# Edits to a minibinder against a Parcubacteria SprT-like domain-containing protein

The starting binder covered a largely hydrophobic helical face, edged by basic residues, on an SprT-like domain-containing protein from the Parcubacteria group. All structures and binding effects were computed, not measured.

Target: MIKYRYNLIKDLKNHIDVLMSLRELKKLPVTIHYPNPWETLKLIFIRPKIDYQCDKDITCYWKSAGTGGSYFPPDEIYVCPRETSYTVEEIVKHEIIHLEHEHEVQGMTHEEKEAYIISKENS

Starting binder, 64 residues: MTLDEALAIFRRLKERVKNGDESKPSDEEEEAIVILLYLALINGDDEEIEDVLRYYRKFFQRRF

Structure prediction before any mutation:
Amino acid sequence: MIKYRYNLIKDLKNHIDVLMSLRELKKLPVTIHYPNPWETLKLIFIRPKIDYQCDKDITCYWKSAGTGGSYFPPDEIYVCPRETSYTVEEIVKHEIIHLEHEHEVQGMTHEEKEAYIISKENS
Amino acid sequence: MTLDEALAIFRRLKERVKNGDESKPSDEEEEAIVILLYLALINGDDEEIEDVLRYYRKFFQRRF
């Protein structure tokens, strides 16, 4: 079962990751999305209709910054619902498949891991 | 949590770490560190960033 949650502190950690990356790359200025009460309310109420079945109890945290999705073993995923390249369902499926196959991809580079996960999505 | 509360919690965390107590931060301590680091980053306060980041990396940094 997939539960959809918003947690301000976890979202701020995502913002910190983005800000640290930009600081290290010295790419300024950029638009940084600061979570405000209105945006937080919008995230709390997002309940996507997803047809993907999952046997594990997974928590999906909405995020307002960073890439379209990420995962944190054993049972958490993070999804930006404003991602335009992929649907929320596609992102959720992708990240859950990461969680399911984490033990199989240890030692792989990021590129190898993503290719492996994409192959599992297609099977 | 207010800024004053976060600063007080962070000050106590720094003191206990300096005294050798490196136990995992409580939820309250984590909240304080996250809030302070976020605010330091958006304000571009390099001294505060380095002060708080030392503890953020110690307790919460995941390698990518």
């Amino acid at each position: 079962m997939i539960k959809y949650r918003y947690n301000l502190i976890k979202d701020l950690k995502n913002h910190i990751d983005v800000l640290m990356s930009l600081r290290e790359l010295k790419k300024l200025p950029v638009t940084i999305h600061y979570p405000n009460p209105w945006e937080t309310l919008k995230l709390i109420f997002i309940r996507p209709k997803i047809d993907y079945q999952c046997d594990k109890d997974i928590t999906c945290y909405w995020k307002s910054a960073g890439t379209g999705g990420s995962y944190f073993p054993p049972d958490e995923i993070y999804v930006c619902p404003r991602e335009t390249s992929y649907t929320v369902e596609e992102i959720v499926k992708h990240e859950i498949i990461h969680l399911e196959h984490e033990h199989e991809v240890q030692g792989m580079t990021h590129e190898e891991k993503e290719a492996y996960i994409i192959s599992k999505e297609n099977s | 949590m207010t800024l004053d509360e976060a600063l007080a919690i962070f000050r106590r965390l720094k003191e206990r770490v300096k005294n050798g107590d490196e136990s995992k931060p409580s939820d309250e301590e984590e909240e304080a560190i996250v809030i302070l680091l976020y605010l330091a980053l958006i304000n571009g306060d390099d001294e505060e960033i380095e002060d708080v980041l030392r503890y953020y990396r110690k307790f919460f940094q995941r390698r990518f």

Binder helix 2 lay along target I9, L12, I16 and L19, and helix 3 reached target M20 and R23. Each variant was made from, and compared with, the best design so far, termed the reference.

(1) L37Y + L53F + F60L was predicted to weaken binding greatly. Binder L37 had packed on target I16 and L53 on target M20, while F60 only grazed target K13. The variant could not be placed reliably on the target. Aromatic rings may have been too bulky for the two leucine sites.

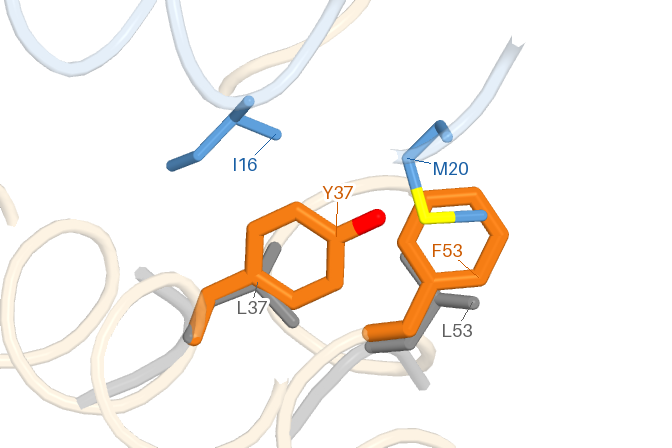
L37Y + L53F near target I16 and M20, with the variant overlaid on the earlier pose (old side chains gray, new ones orange, target residues blue). These views use one predicted model apiece and draw its polar contacts as dashes; some don't hold up in repeat predictions, and the text doesn't count them.

(2) V34Y + L37V appeared highly detrimental to predicted binding. In helix 2, V34 had nestled against target I9, L12 and K13, and L37 against target I16. No dependable binding mode emerged. Enlarging one side chain while shortening the other plausibly spoiled the fit between the helices.

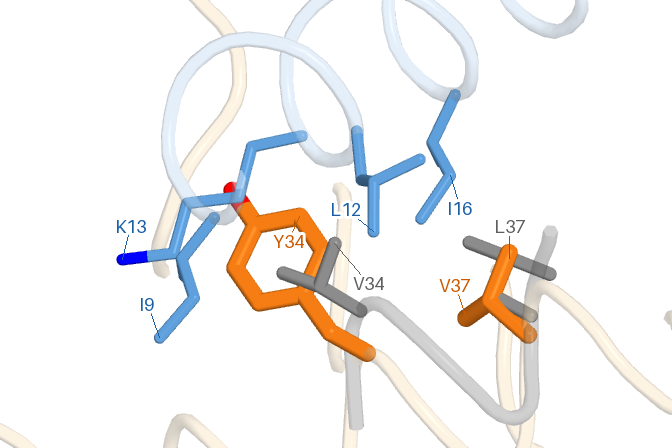
V34Y + L37V beside target I9, L12, K13 and I16.

(3) On this prediction, R62P + R63K would make binding stronger. In the binder's C-terminal tail, R62 had rested on target F72, but neither new residue held a persistent contact. Binder I42 gained packing with target L19. Proline restricts the backbone and may have steadied the tail, though the contacts explained little of the gain. This variant became the reference.

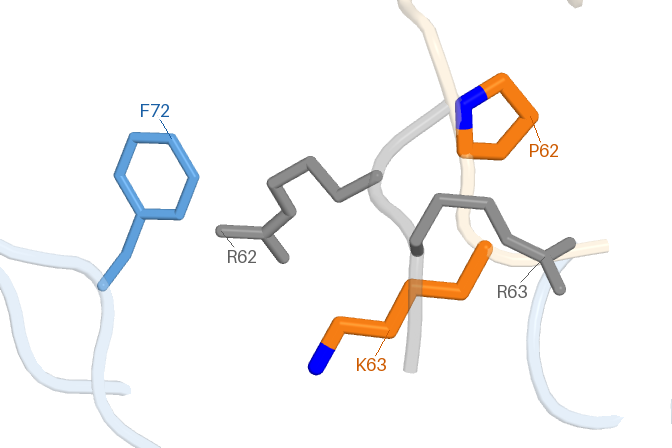
R62P + R63K near target F72.

(4) Next to the reference, the K24R + D46E variant was predicted to bind about equally well. Binder loop position 24 made no lasting target contact with either side chain. In helix 3, E46 kept the salt bridge that D46 had formed with target R23, suggesting that either acid could reach this flexible partner. The edits were not retained.

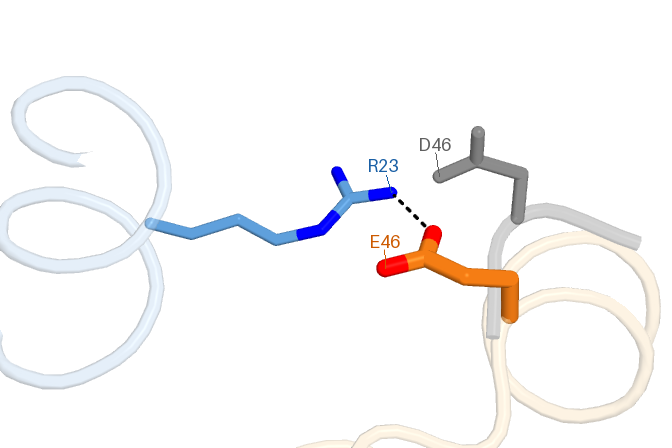
D46E opposite target R23.

(5) E30Q + L41F + I42F sharply weakened modelled binding and left the binder's position uncertain. In helix 2, E30 had formed a salt bridge with target K13, L41 had contacted target I16, L19 and M20, and I42 had touched L19. Loss of the charge or crowding by adjacent rings could have been responsible.

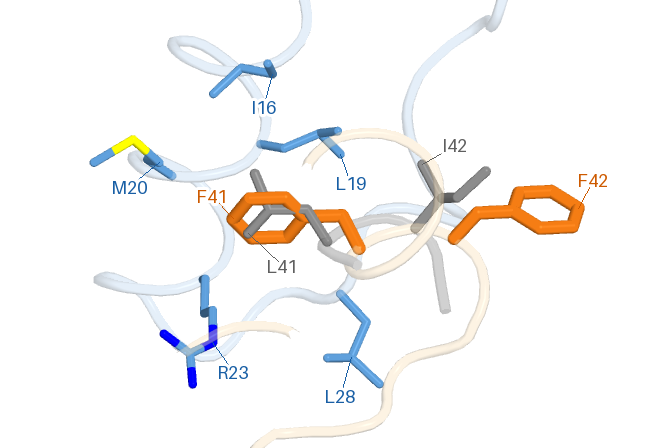
L41F + I42F among target I16, L19, M20, R23 and L28.

(6) E31V + Y38F + I49Q appeared detrimental to binding in the model. Binder V31 still met target I9, while F38 kept the tyrosine's contacts with target L12, H15, I16 and L19 and added target Y34. Binder Q49 replaced packing against target R23 with a hydrogen bond. The D46 salt bridge to R23 and the I42 contact with L19 disappeared, perhaps outweighing the additions.

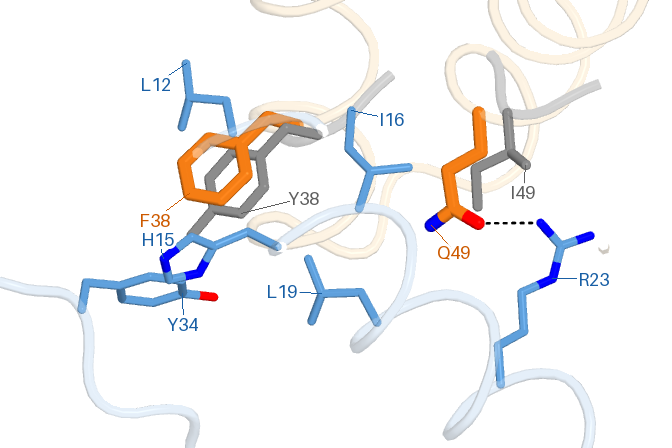
Y38F + I49Q with target L12, H15, I16, L19, R23 and Y34.

(7) By the calculation, E30I + I42V + Y56F would make binding much weaker. The edits removed the acid paired with target K13, shortened a side chain touching target L19, and took the hydroxyl from a helix 3 ring lying on target I16. No reliable complex was obtained. As in variant 5, the lost charge was one possible cause.

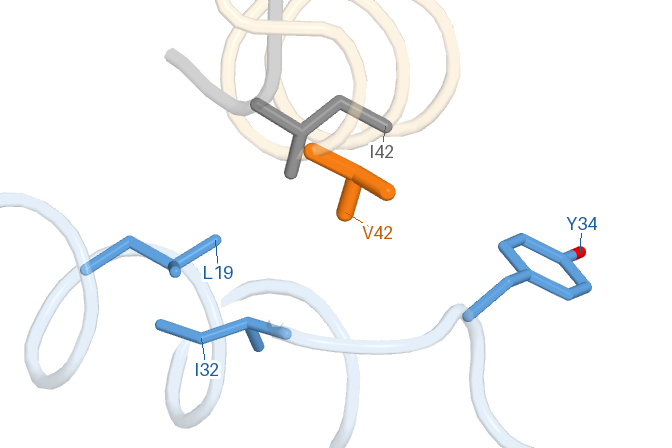
I42V near target L19, I32 and Y34.

(8) Compared with the reference, the I33T + I35L + F64S variant was predicted to bind far better. Binder position 33 stayed off the interface, and position 35 went from brushing target L12 to packing against target I9. The terminal F64 had lain on target I16 and M20, whereas S64 made a backbone hydrogen bond to target K113.

Binder E30 gained a salt bridge to target K10, and Y56 a hydrogen bond to the target K13 backbone, although E50 lost its pairing with target R23. Removing the terminal ring may have freed the tail to settle elsewhere, but no edit was tested alone. All three were carried into the new reference.

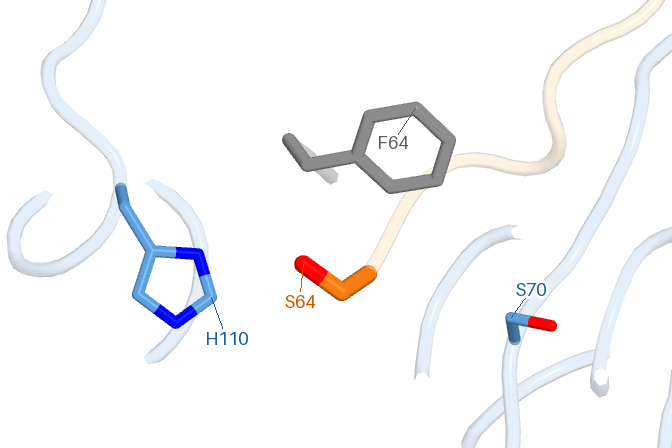
F64S near target S70 and H110, with the old binder overlaid on the new pose.

(9) D46E + P62Q + K63R greatly weakened predicted binding. In the reference, P62 lay against target K13 and Y78. Binder K63 paired its backbone with target Y71, contacted that residue and P73, and formed a salt bridge with target E102. Q62 instead contacted target F72 and hydrogen-bonded to Y78, while R63 merely skimmed F72. Binder E46 still paired with target R23, as in variant 4, so the tail edits were the likelier cause.

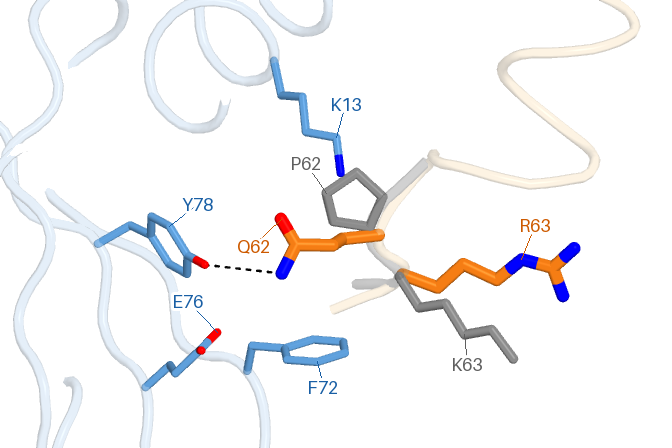
P62Q + K63R near target K13, F72, E76 and Y78, with the old binder overlaid on the new pose.

(10) I49A + F60W appeared strongly detrimental to computed binding. In helix 3, A49 no longer reached target R23, and W60 lost the backbone hydrogen bond that F60 had made to target K13. Binder Y56 also lost its hydrogen bonds to target K13 and D17. A restored salt bridge between binder E50 and R23 evidently did not compensate.

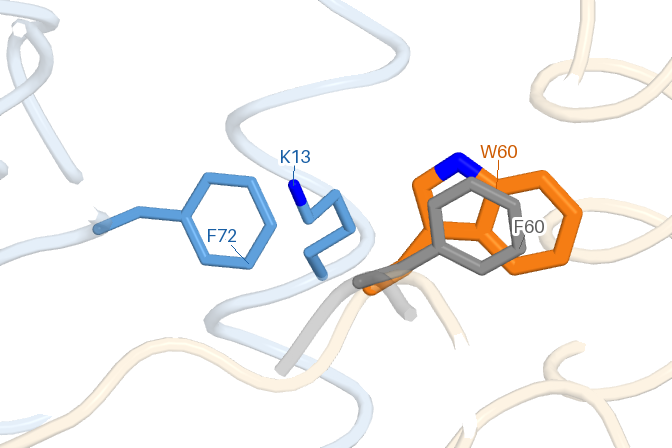
F60W beside target K13 and F72.

(11) On this prediction, E30D + L41Y + K63R would make binding far weaker. The edits shortened the acid bridging target K10 and K13, put a polar ring against target I16, L19 and M20, and replaced the lysine paired with target E102. The model found no convincing placement, so conserving both charges was not enough in this combination.

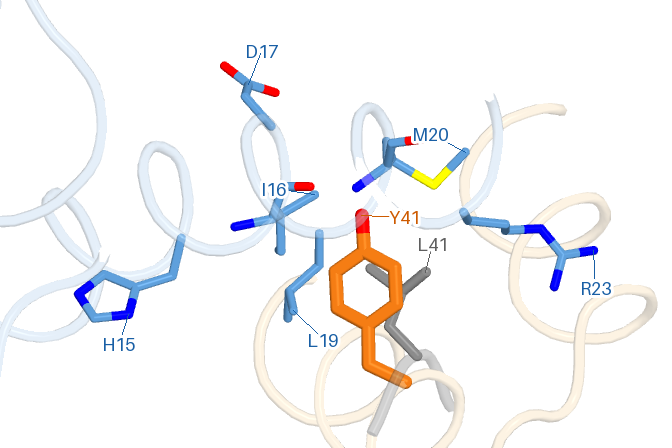
L41Y near target I16, L19 and M20, with the variant overlaid on the earlier pose.

(12) Next to the reference, the E31V + V34Y + K63I variant was expected to bind much worse. Binder V31 kept contact with target I9, and binder Y34 added target I16 to the valine's partners. However, I63 lost the lysine's hold on target Y71, P73 and E102. The binder shifted, and E30 lost its salt bridges. The larger ring may have displaced helix 2 while the tail lost its anchor.

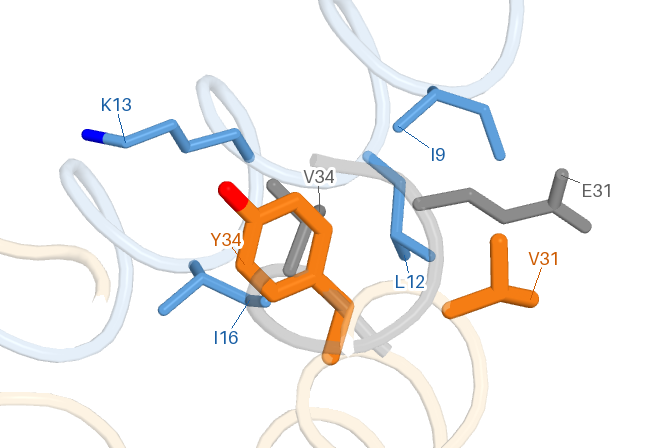
E31V + V34Y against target I9, L12, K13 and I16.

(13) E30R + Y56L + F60Y severely weakened predicted binding, and no trustworthy pose was found. E30R put a positive charge opposite target K10 and K13, where repulsion was likely. Y56L removed the ring and hydroxyl that had engaged target K13, I16 and D17. F60Y altered a residue whose backbone had bonded to K13.

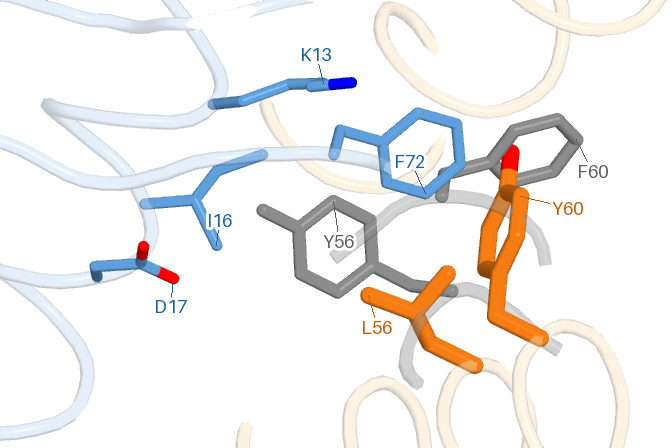
Y56L + F60Y near target K13, I16, D17 and F72, with the variant overlaid on the earlier pose.

(14) L35M + Y38L + Y56F appeared very detrimental to modelled binding. Binder M35 lost contact with target I9, and L38 retained target L12 and I16 but not H15 or L19. Binder F56 still lay against target K13 and I16 but lacked the hydroxyl, and the hydrogen bonds to K13 and D17 were gone. Each edit cost interactions, so all may have contributed.

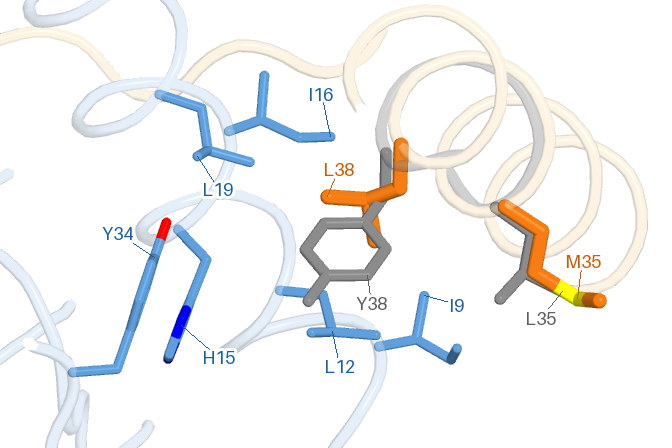
L35M + Y38L along target I9, L12, H15, I16, L19 and Y34.

(15) According to the model, R57L + F60V would make binding much weaker. In helix 3, R57 had only grazed target M20, and L57 made no stable contact. Binder V60 packed against target K13 in place of the earlier backbone hydrogen bond. The binder moved, separating E30 from target K10 and L35 from target I9, which suggested that this end of helix 3 helped set its orientation.

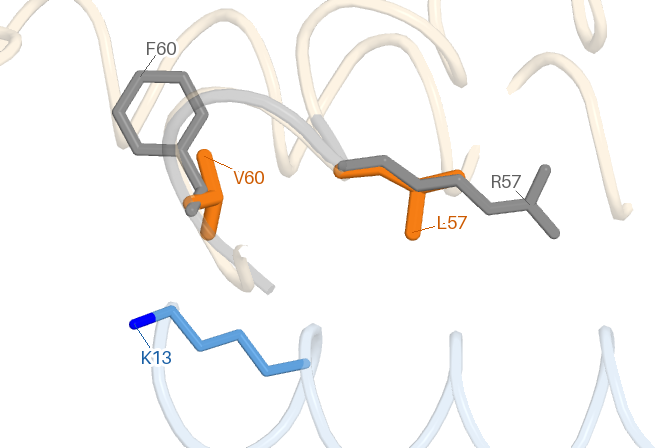
R57L + F60V near target K13, with the old binder overlaid on the new pose.

(16) Relative to the reference, the L41R + I42F variant was predicted to bind far worse. Binder R41 left the leucine's site on target I16, L19 and M20 for target I32, and F42 made no lasting contact. Binder Y38 gained contacts with target I32, H33 and Y34, while D46 and I49 lost target R23. The hydrophobic patch probably accommodated a charged side chain poorly.

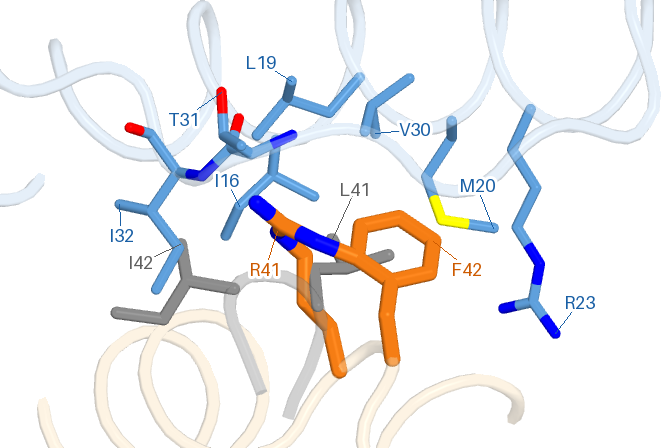
L41R + I42F near target I16, L19, M20, R23 and I32.

Variant 8 was the best design overall, with a confidently modelled interface and far better predicted binding than the start. It carried I33T + I35L + R62P + R63K + F64S.

Final binder: MTLDEALAIFRRLKERVKNGDESKPSDEEEEATVLLLYLALINGDDEEIEDVLRYYRKFFQPKS

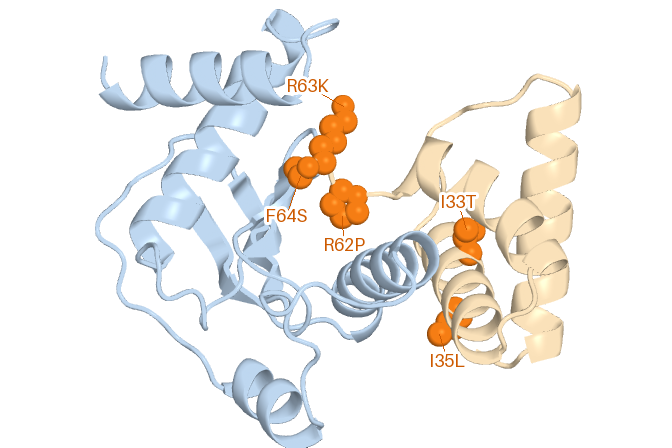
The final complex, with the target pale blue, the binder pale orange and side chains that differ from the start as orange spheres.

Because edits were made in groups, preferences at single positions remained inferences. Along the target helix from I9 to M20, the predictions favored aliphatic side chains at binder V34, L35, L37, L41 and L53, with the ring of Y38 spanning target L12, H15, I16 and L19. At the edges, they favored binder E30 opposite target K10 and K13, and an acid at position 46 with I49 against target R23. Binder Y56 supplied both packing and hydrogen bonds around target K13 and D17, with F60 retained nearby. The preferred tail had P62 against target Y78, K63 engaging target Y71 and E102, and a small, polar S64 by target K113.

The predictions argued against aromatic rings at binder positions 34, 37, 41 and 53, a charge at 41, and shorter side chains at 38 and 49. They also disfavored replacing E30, Y56, F60 or, once the tail was engaged, K63, even with chemically similar residues.